User: How can a nanobody grip a site where oily side chains lie among charged glutamates? The target is the glucitol/sorbitol-specific IIA component of a PTS system from Clostridia.

Target: MMKYEVTVVDIGELAKKFFNEGTVVLFSKKEMPLEMKEISVMHNGGKLYEDIKAGDKLYIGEKVYTVTAVGEKANSNLRLMGHVCLKFDNEKSAKMPGYIHLERDSEPFCIEIGQKIRVES

Starting nanobody: EVQLVESGGGLVQPGGSLTLSCAASGFTIRGYDMAWYRQAPGKKRELVAYIFPDGLAAYMKSVKGRFTISRDNAKNSVYLQMNSLRAEDTAVYYCAAFDLSTLIIYWGQGTLVTVSS

The two are predicted to dock like this:
Amino acid sequence: MMKYEVTVVDIGELAKKFFNEGTVVLFSKKEMPLEMKEISVMHNGGKLYEDIKAGDKLYIGEKVYTVTAVGEKANSNLRLMGHVCLKFDNEKSAKMPGYIHLERDSEPFCIEIGQKIRVES
Amino acid sequence: EVQLVESGGGLVQPGGSLTLSCAASGFTIRGYDMAWYRQAPGKKRELVAYIFPDGLAAYMKSVKGRFTISRDNAKNSVYLQMNSLRAEDTAVYYCAAFDLSTLIIYWGQGTLVTVSS
């Protein structure tokens, strides 16, 4: 079941540096405050059809990551603003209300403009 | 009331060093993303350095290798160590706290750094 799908349209200067640390700040370009531009991976917007839960699969292009924890504000932030902080750190409990935690991949982490980010059960 | 108060600005020669401090009150910085921004005359406020609640830090290319952001949650404070200062670093420096759940950005009043011979 597809829950969420957006396309990356811009990437802030600092956002790329965070990729190596397994951190992605996802934000709808039209909802994003200008001061957050340089930390964000910006997307074109999309609907969240169903709440994201631990066990769901997040795709960045062909790469897949299992969701390990979801903060209590993450789904509402995604619905209202297209915003979430993705932490690829294997944590089984949410560190912050706006975080989604995911399995960490041993492969180099990369996001490019034009890629789709999607979540499926 | 939420407040961020910057201090440590001043006049410094090129190549010099300066440490900025940001003291928070009315909330605990634990759990907040923190950042330093700067605004030069006639320019838009720009990000300088960013630090996550867990201490992960990132820097804009213009300051990487010269500036270090740090946080001390016990003292409810954030710091910016600025080394090898250049004339183009002249700006008012602002501390910012991000509530990513509500997208509220709390701003300090700023502290002026002037880099001049």

Model: It has to cover nonpolar surface while leaving polar groups with water or a partner. All structures and binding effects here are computed estimates, untested by experiment.

User: Claim: the variant with Y to Q at position 50 and F to Y at position 52 binds better than the start. Agree or disagree?

Model: Disagree; it is predicted to bind worse, so the start remains the incumbent. In CDR2, Y50 lies against target F18 and I39, whereas Q50 keeps only I39. Y52 retains target F18 and adds T23 and V25. That reach may not repay the lost ring, but the edits' effects cannot be separated.

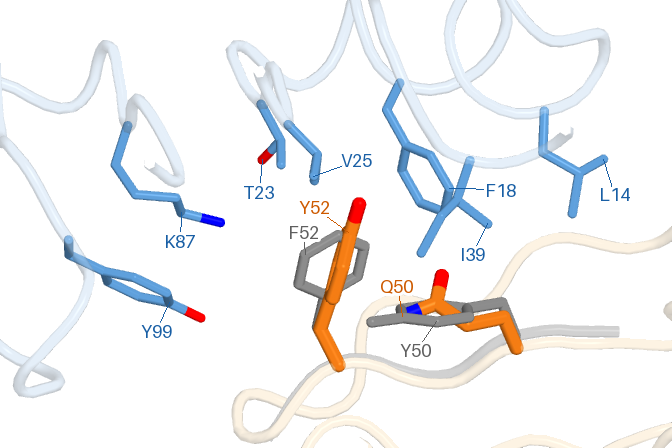
Y to Q at position 50 and F to Y at position 52, old side chains gray and new orange, with target residues including F18, T23, V25 and I39 in blue. Dashes in these pictures mark polar contacts in a single prediction; a bond that most other predictions lack is treated as absent in the text.

User: What do G to N at position 31 and F to L at position 98 do to affinity?

Model: They raise predicted affinity, and this variant becomes the incumbent. Position 31 in CDR1 has no stable target contact either way. In CDR3, L98 only grazes target M36, which F98 rested against, while binder L100 now meets M36. The loop may settle better, though neither edit can take sole credit.

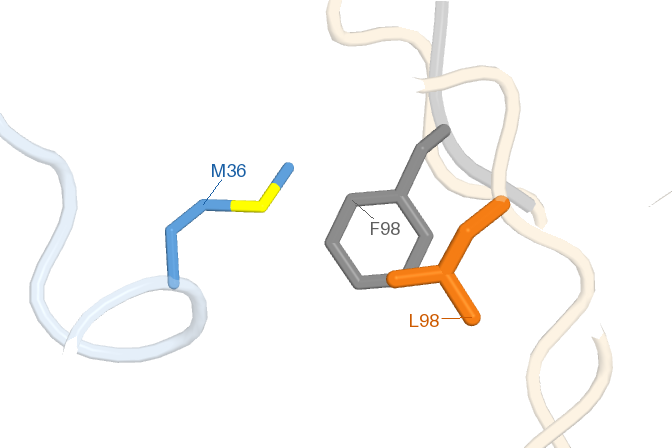
F to L at position 98, beside target M36.

User: How would binding shift with Y to M at position 50?

Model: It is expected to weaken. Methionine still reaches target F18 and I39, so the contacts alone don't explain the loss. Perhaps a rigid ring fits there better than a flexible chain.

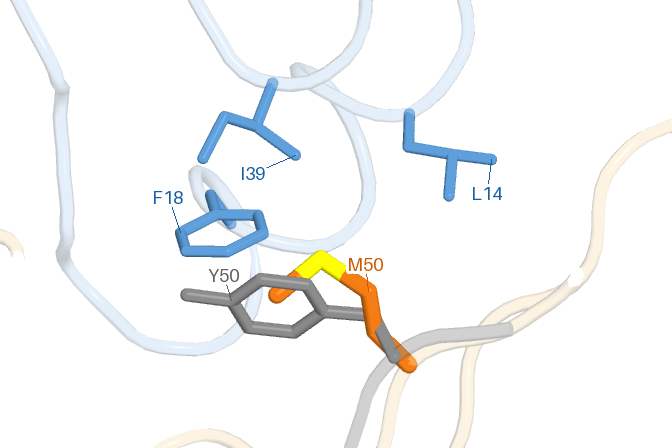
Y to M at position 50, with target L14, F18 and I39.

User: Does L to V at position 100 leave binding unchanged?

Model: Yes, essentially unchanged in the prediction, so L100 stays. The shorter valine loses target M36 and I39 but keeps the backbone hydrogen bond to target H83, which may matter more than side-chain length.

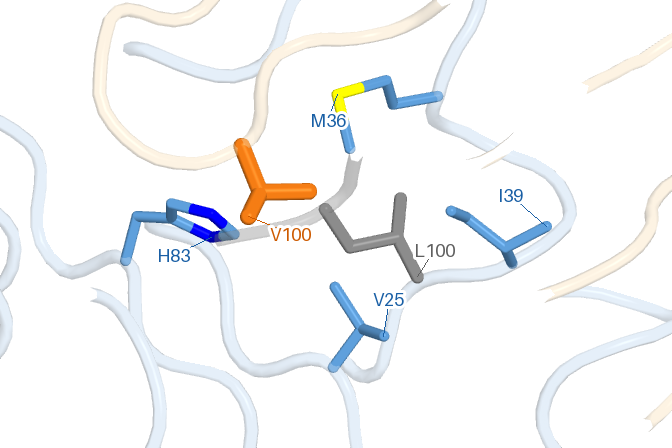
L to V at position 100, with target V25, M36, I39 and H83.

User: Quick check on I to F at position 105: gain, loss, or wash?

Model: A predicted wash, and I105 stays. Either CDR3 side chain rests against target M36, so the ring seems to add nothing useful.

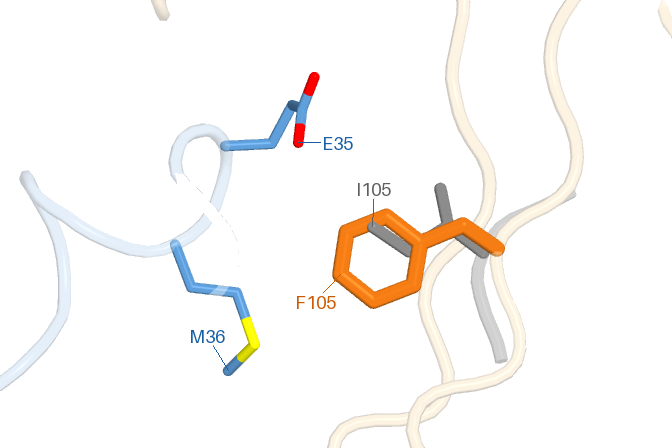
I to F at position 105, near target E35 and M36.

User: Claim: A to S at position 57 beats the incumbent. Agree or disagree?

Model: Disagree; modelled binding is about equal, and the edit is dropped. A57 in CDR2 has no lasting target contact, and serine merely brushes target F18, giving its hydroxyl no evident job.

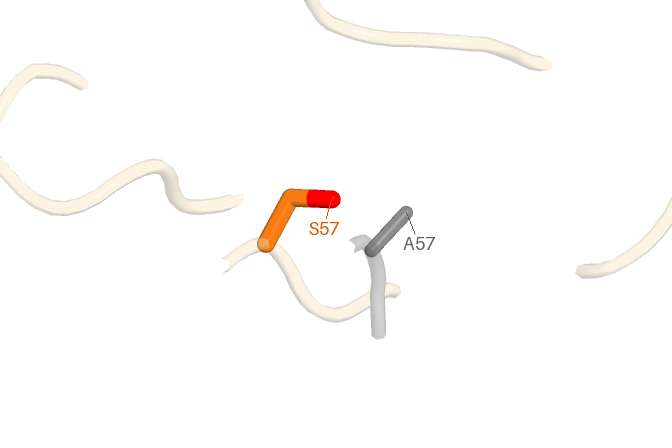
A to S at position 57, with no target residue close enough to draw.

User: What does Y to R at position 50 do to affinity?

Model: It sharply reduces predicted affinity. Arginine keeps target I39 but trades F18 for M36. The binder also shifts: its L47 and A58 leave target L14 and its M60 leaves E13, while its P53 and L56 reach target M96 and T23, respectively. A charge on this oily patch may unsettle the pose, at least with these neighbours.

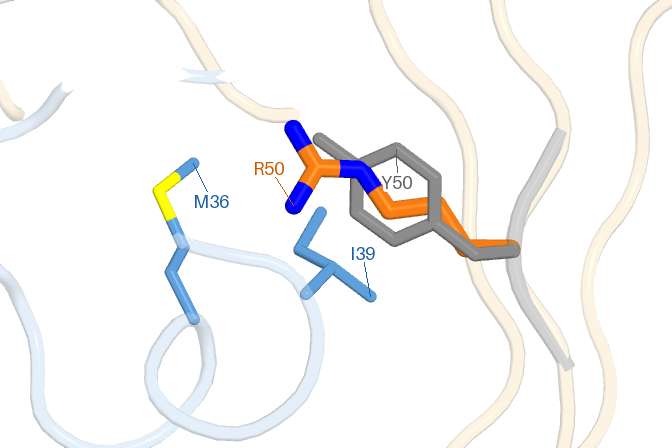
Y to R at position 50, with the old binder laid onto the new pose, near target M36 and I39.

User: How would binding shift with Y to R at position 50 plus F to I at position 52?

Model: It is predicted to hold about level with the incumbent, which stays. Here R50 keeps tyrosine's partners, target F18 and I39, while I52 retains target F18 and adds E21. Arginine's cost thus depends on position 52, where a smaller neighbour may give it room.

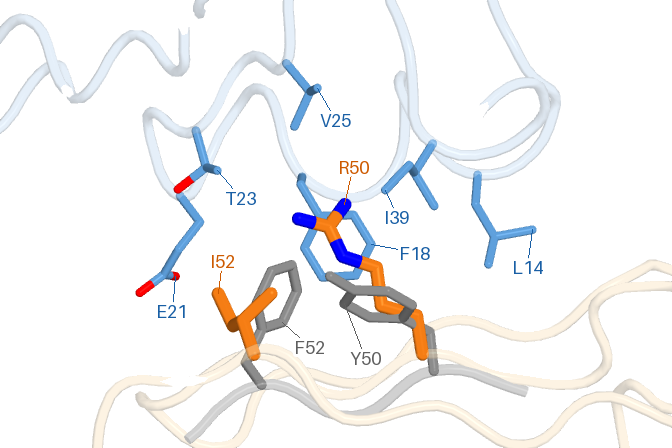
Y to R at position 50 and F to I at position 52, near target F18, E21 and I39.

User: Does L to I at position 103 leave binding unchanged?

Model: Yes, computed binding is about the same, so the edit is not kept. Both CDR3 isomers touch target F27, M36, M81 and H83, suggesting that branching matters little here.

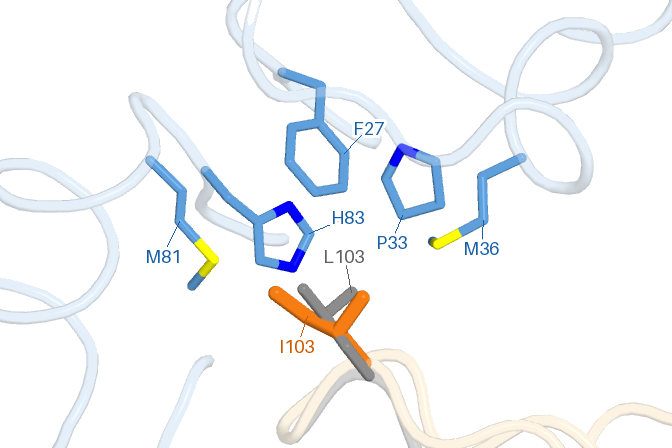
L to I at position 103, with target F27, M36, M81 and H83.

User: F to A at position 52: gain, loss, or wash?

Model: A predicted loss. The binder's ring leans on target F18, whereas alanine holds no steady contact, probably leaving nonpolar surface uncovered.

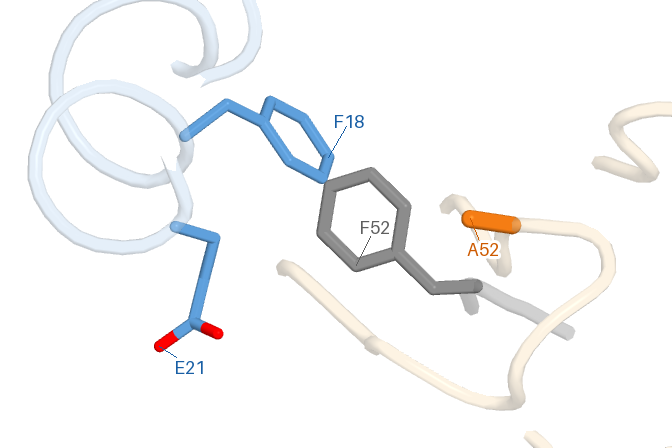
F to A at position 52, near target F18 and E21.

User: Claim: D to N at position 54 makes a better binder than the incumbent. Agree or disagree?

Model: Agree, it is predicted to bind better and becomes the incumbent. D54 in CDR2 has no stable contact, while N54 lightly touches target E21, and binder L100 gains target C85. Removing a negative charge near a glutamate plausibly eases repulsion.

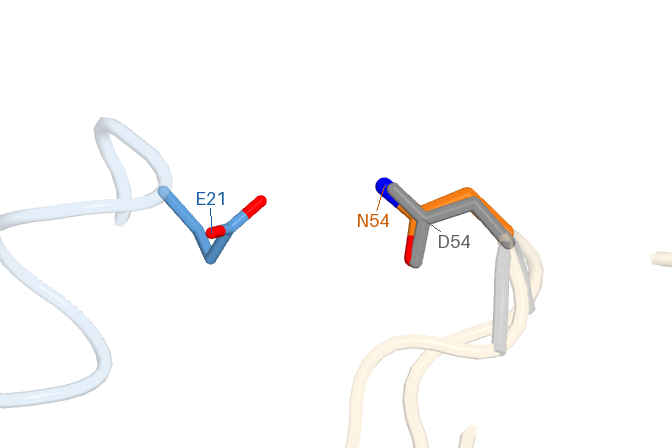
D to N at position 54, beside target E21.

User: What does S to A at position 101 do to affinity?

Model: It reduces modelled affinity. S101 in CDR3 sits against target M96 and Y99 and hydrogen-bonds to the backbone of target G98. Alanine touches all of these and preserves the binder's backbone bond to target N77, but loses the bond to G98. The missing hydroxyl is the likely cost.

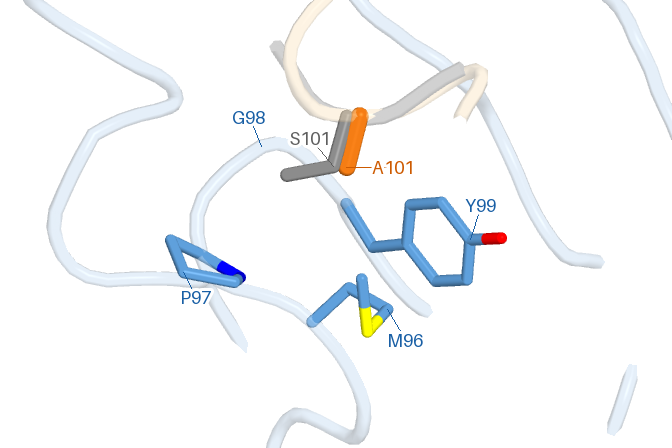
S to A at position 101, with target M96, G98 and Y99.

User: How would binding shift with S to D at position 101?

Model: It is expected to weaken. Aspartate keeps the hydrogen bonds to target N77 and G98 and stays against M96, but leaves Y99 for P97 and G98. Hydrogen bonding is apparently not enough, and the added charge or size may fit poorly.

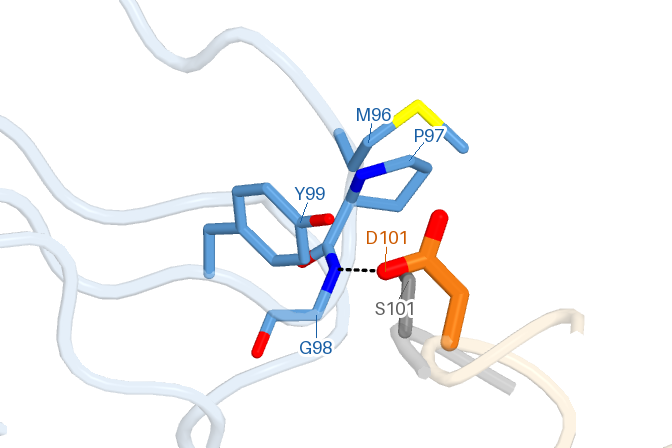
S to D at position 101, with target M96, P97, G98 and Y99.

User: Does L to A at position 103 leave binding unchanged?

Model: No, predicted binding goes up, making this the incumbent. Alanine keeps target F27 and gives up M81 and H83, while binder L100 gains target V25. Less bulk may let the neighbouring part of CDR3 seat more closely.

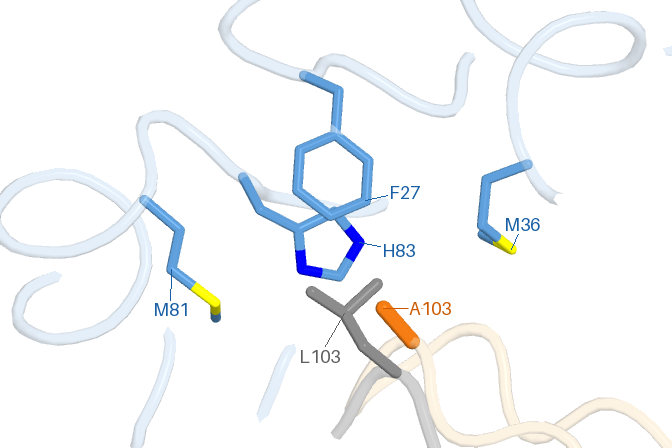
L to A at position 103, with target F27, M36, M81 and H83.

User: Y to V at position 50 with L to S at position 100: gain, loss, or wash?

Model: A large predicted loss. V50 keeps target F18 but loses I39. S100 retains the backbone bond to target H83 but loses V25 and C85. Although binder F52 gains target K17, thinner nonpolar contact in both loops probably outweighs it. Each edit's share is unknown.

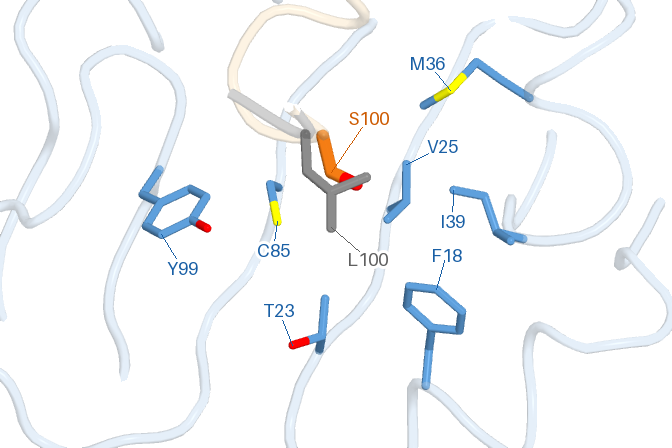
L to S at position 100, with target residues including V25 and C85.

User: Claim: F to N at position 52 with A to Y at position 103 beats the incumbent. Agree or disagree?

Model: Disagree; computed binding is worse. N52 stays against target F18 and hydrogen-bonds to E21, but binder N54 loses the bond it makes to that glutamate in the incumbent. Y103 extends beyond target F27 to M81 and H83. Renewed bulk there could hurt, as could losing the ring at position 52.

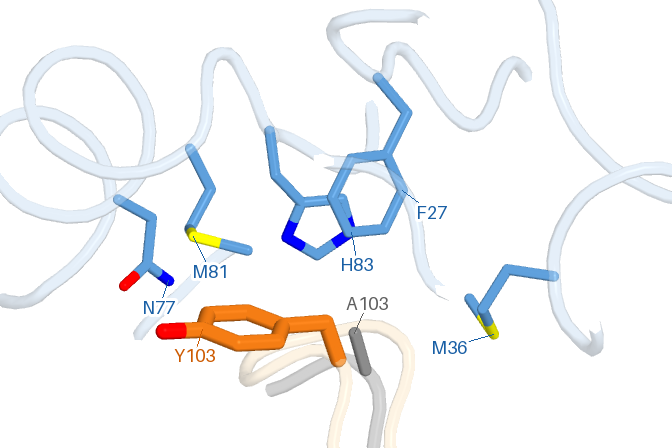
A to Y at position 103, near target F27, M81 and H83.

User: What do A to D at position 57 and S to I at position 101 do to affinity?

Model: They greatly reduce predicted affinity. Position 57 still has no steady contact. I101 keeps the backbone bond to target N77 but abandons M96, G98 and Y99 for K73 and P97. The pose shifts, and binder F52 and N54 lose target E21. Isoleucine may be too bulky for serine's place, though D57 could contribute.

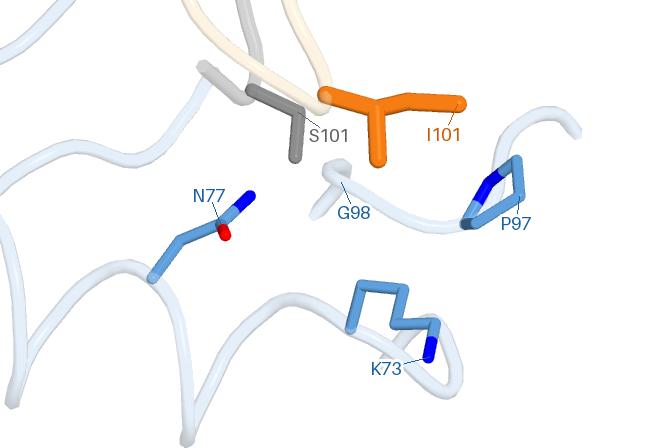
S to I at position 101, with the old binder laid onto the new pose, near target K73, N77, P97 and G98.

User: Which variant ranks highest overall?

Model: The incumbent, with G to N at position 31, D to N at position 54, F to L at position 98 and L to A at position 103. It is predicted to bind far better than the start, and its interface is modelled with confidence.

Its sequence: EVQLVESGGGLVQPGGSLTLSCAASGFTIRNYDMAWYRQAPGKKRELVAYIFPNGLAAYMKSVKGRFTISRDNAKNSVYLQMNSLRAEDTAVYYCAALDLSTAIIYWGQGTLVTVSS

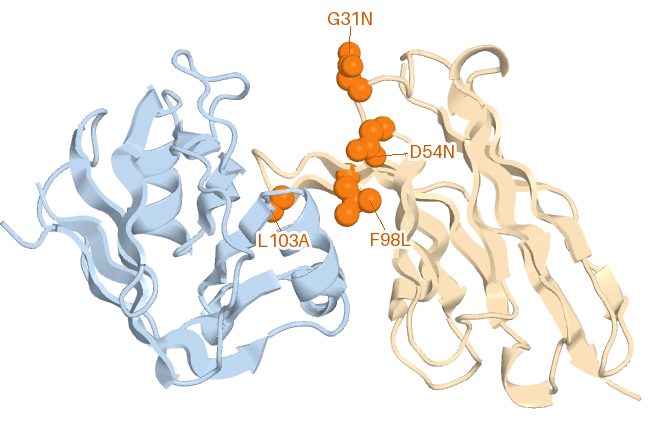
The whole final complex, target pale blue and binder pale orange, with side chains that differ from the start as orange spheres.

User: What does this target want from a binder?

Model: In CDR2, the predictions favor tyrosine at position 50 against target F18 and I39, a sizeable nonpolar side chain at 52, and neutral asparagine over aspartate at 54, near target E21.

In CDR3, they favor a nonpolar residue at 100, its backbone bonded to target H83, and serine at 101, bonded to target N77 and G98. Small alanine suits 103, and either isoleucine or phenylalanine serves at 105. Binder N31 and L98 are supported only as a pair.

The framework also contributes modelled contacts, though no variant tests them: binder Y37, R45 and W107 meet target E35, and binder L47 and M60 meet target L14.

The predictions argue against stripping nonpolar contact from positions 50 and 52, placing arginine at 50 while keeping F52, and replacing the small, neutral hydroxyl at 101. They also discourage bulk at 103, even when it touches more of the target.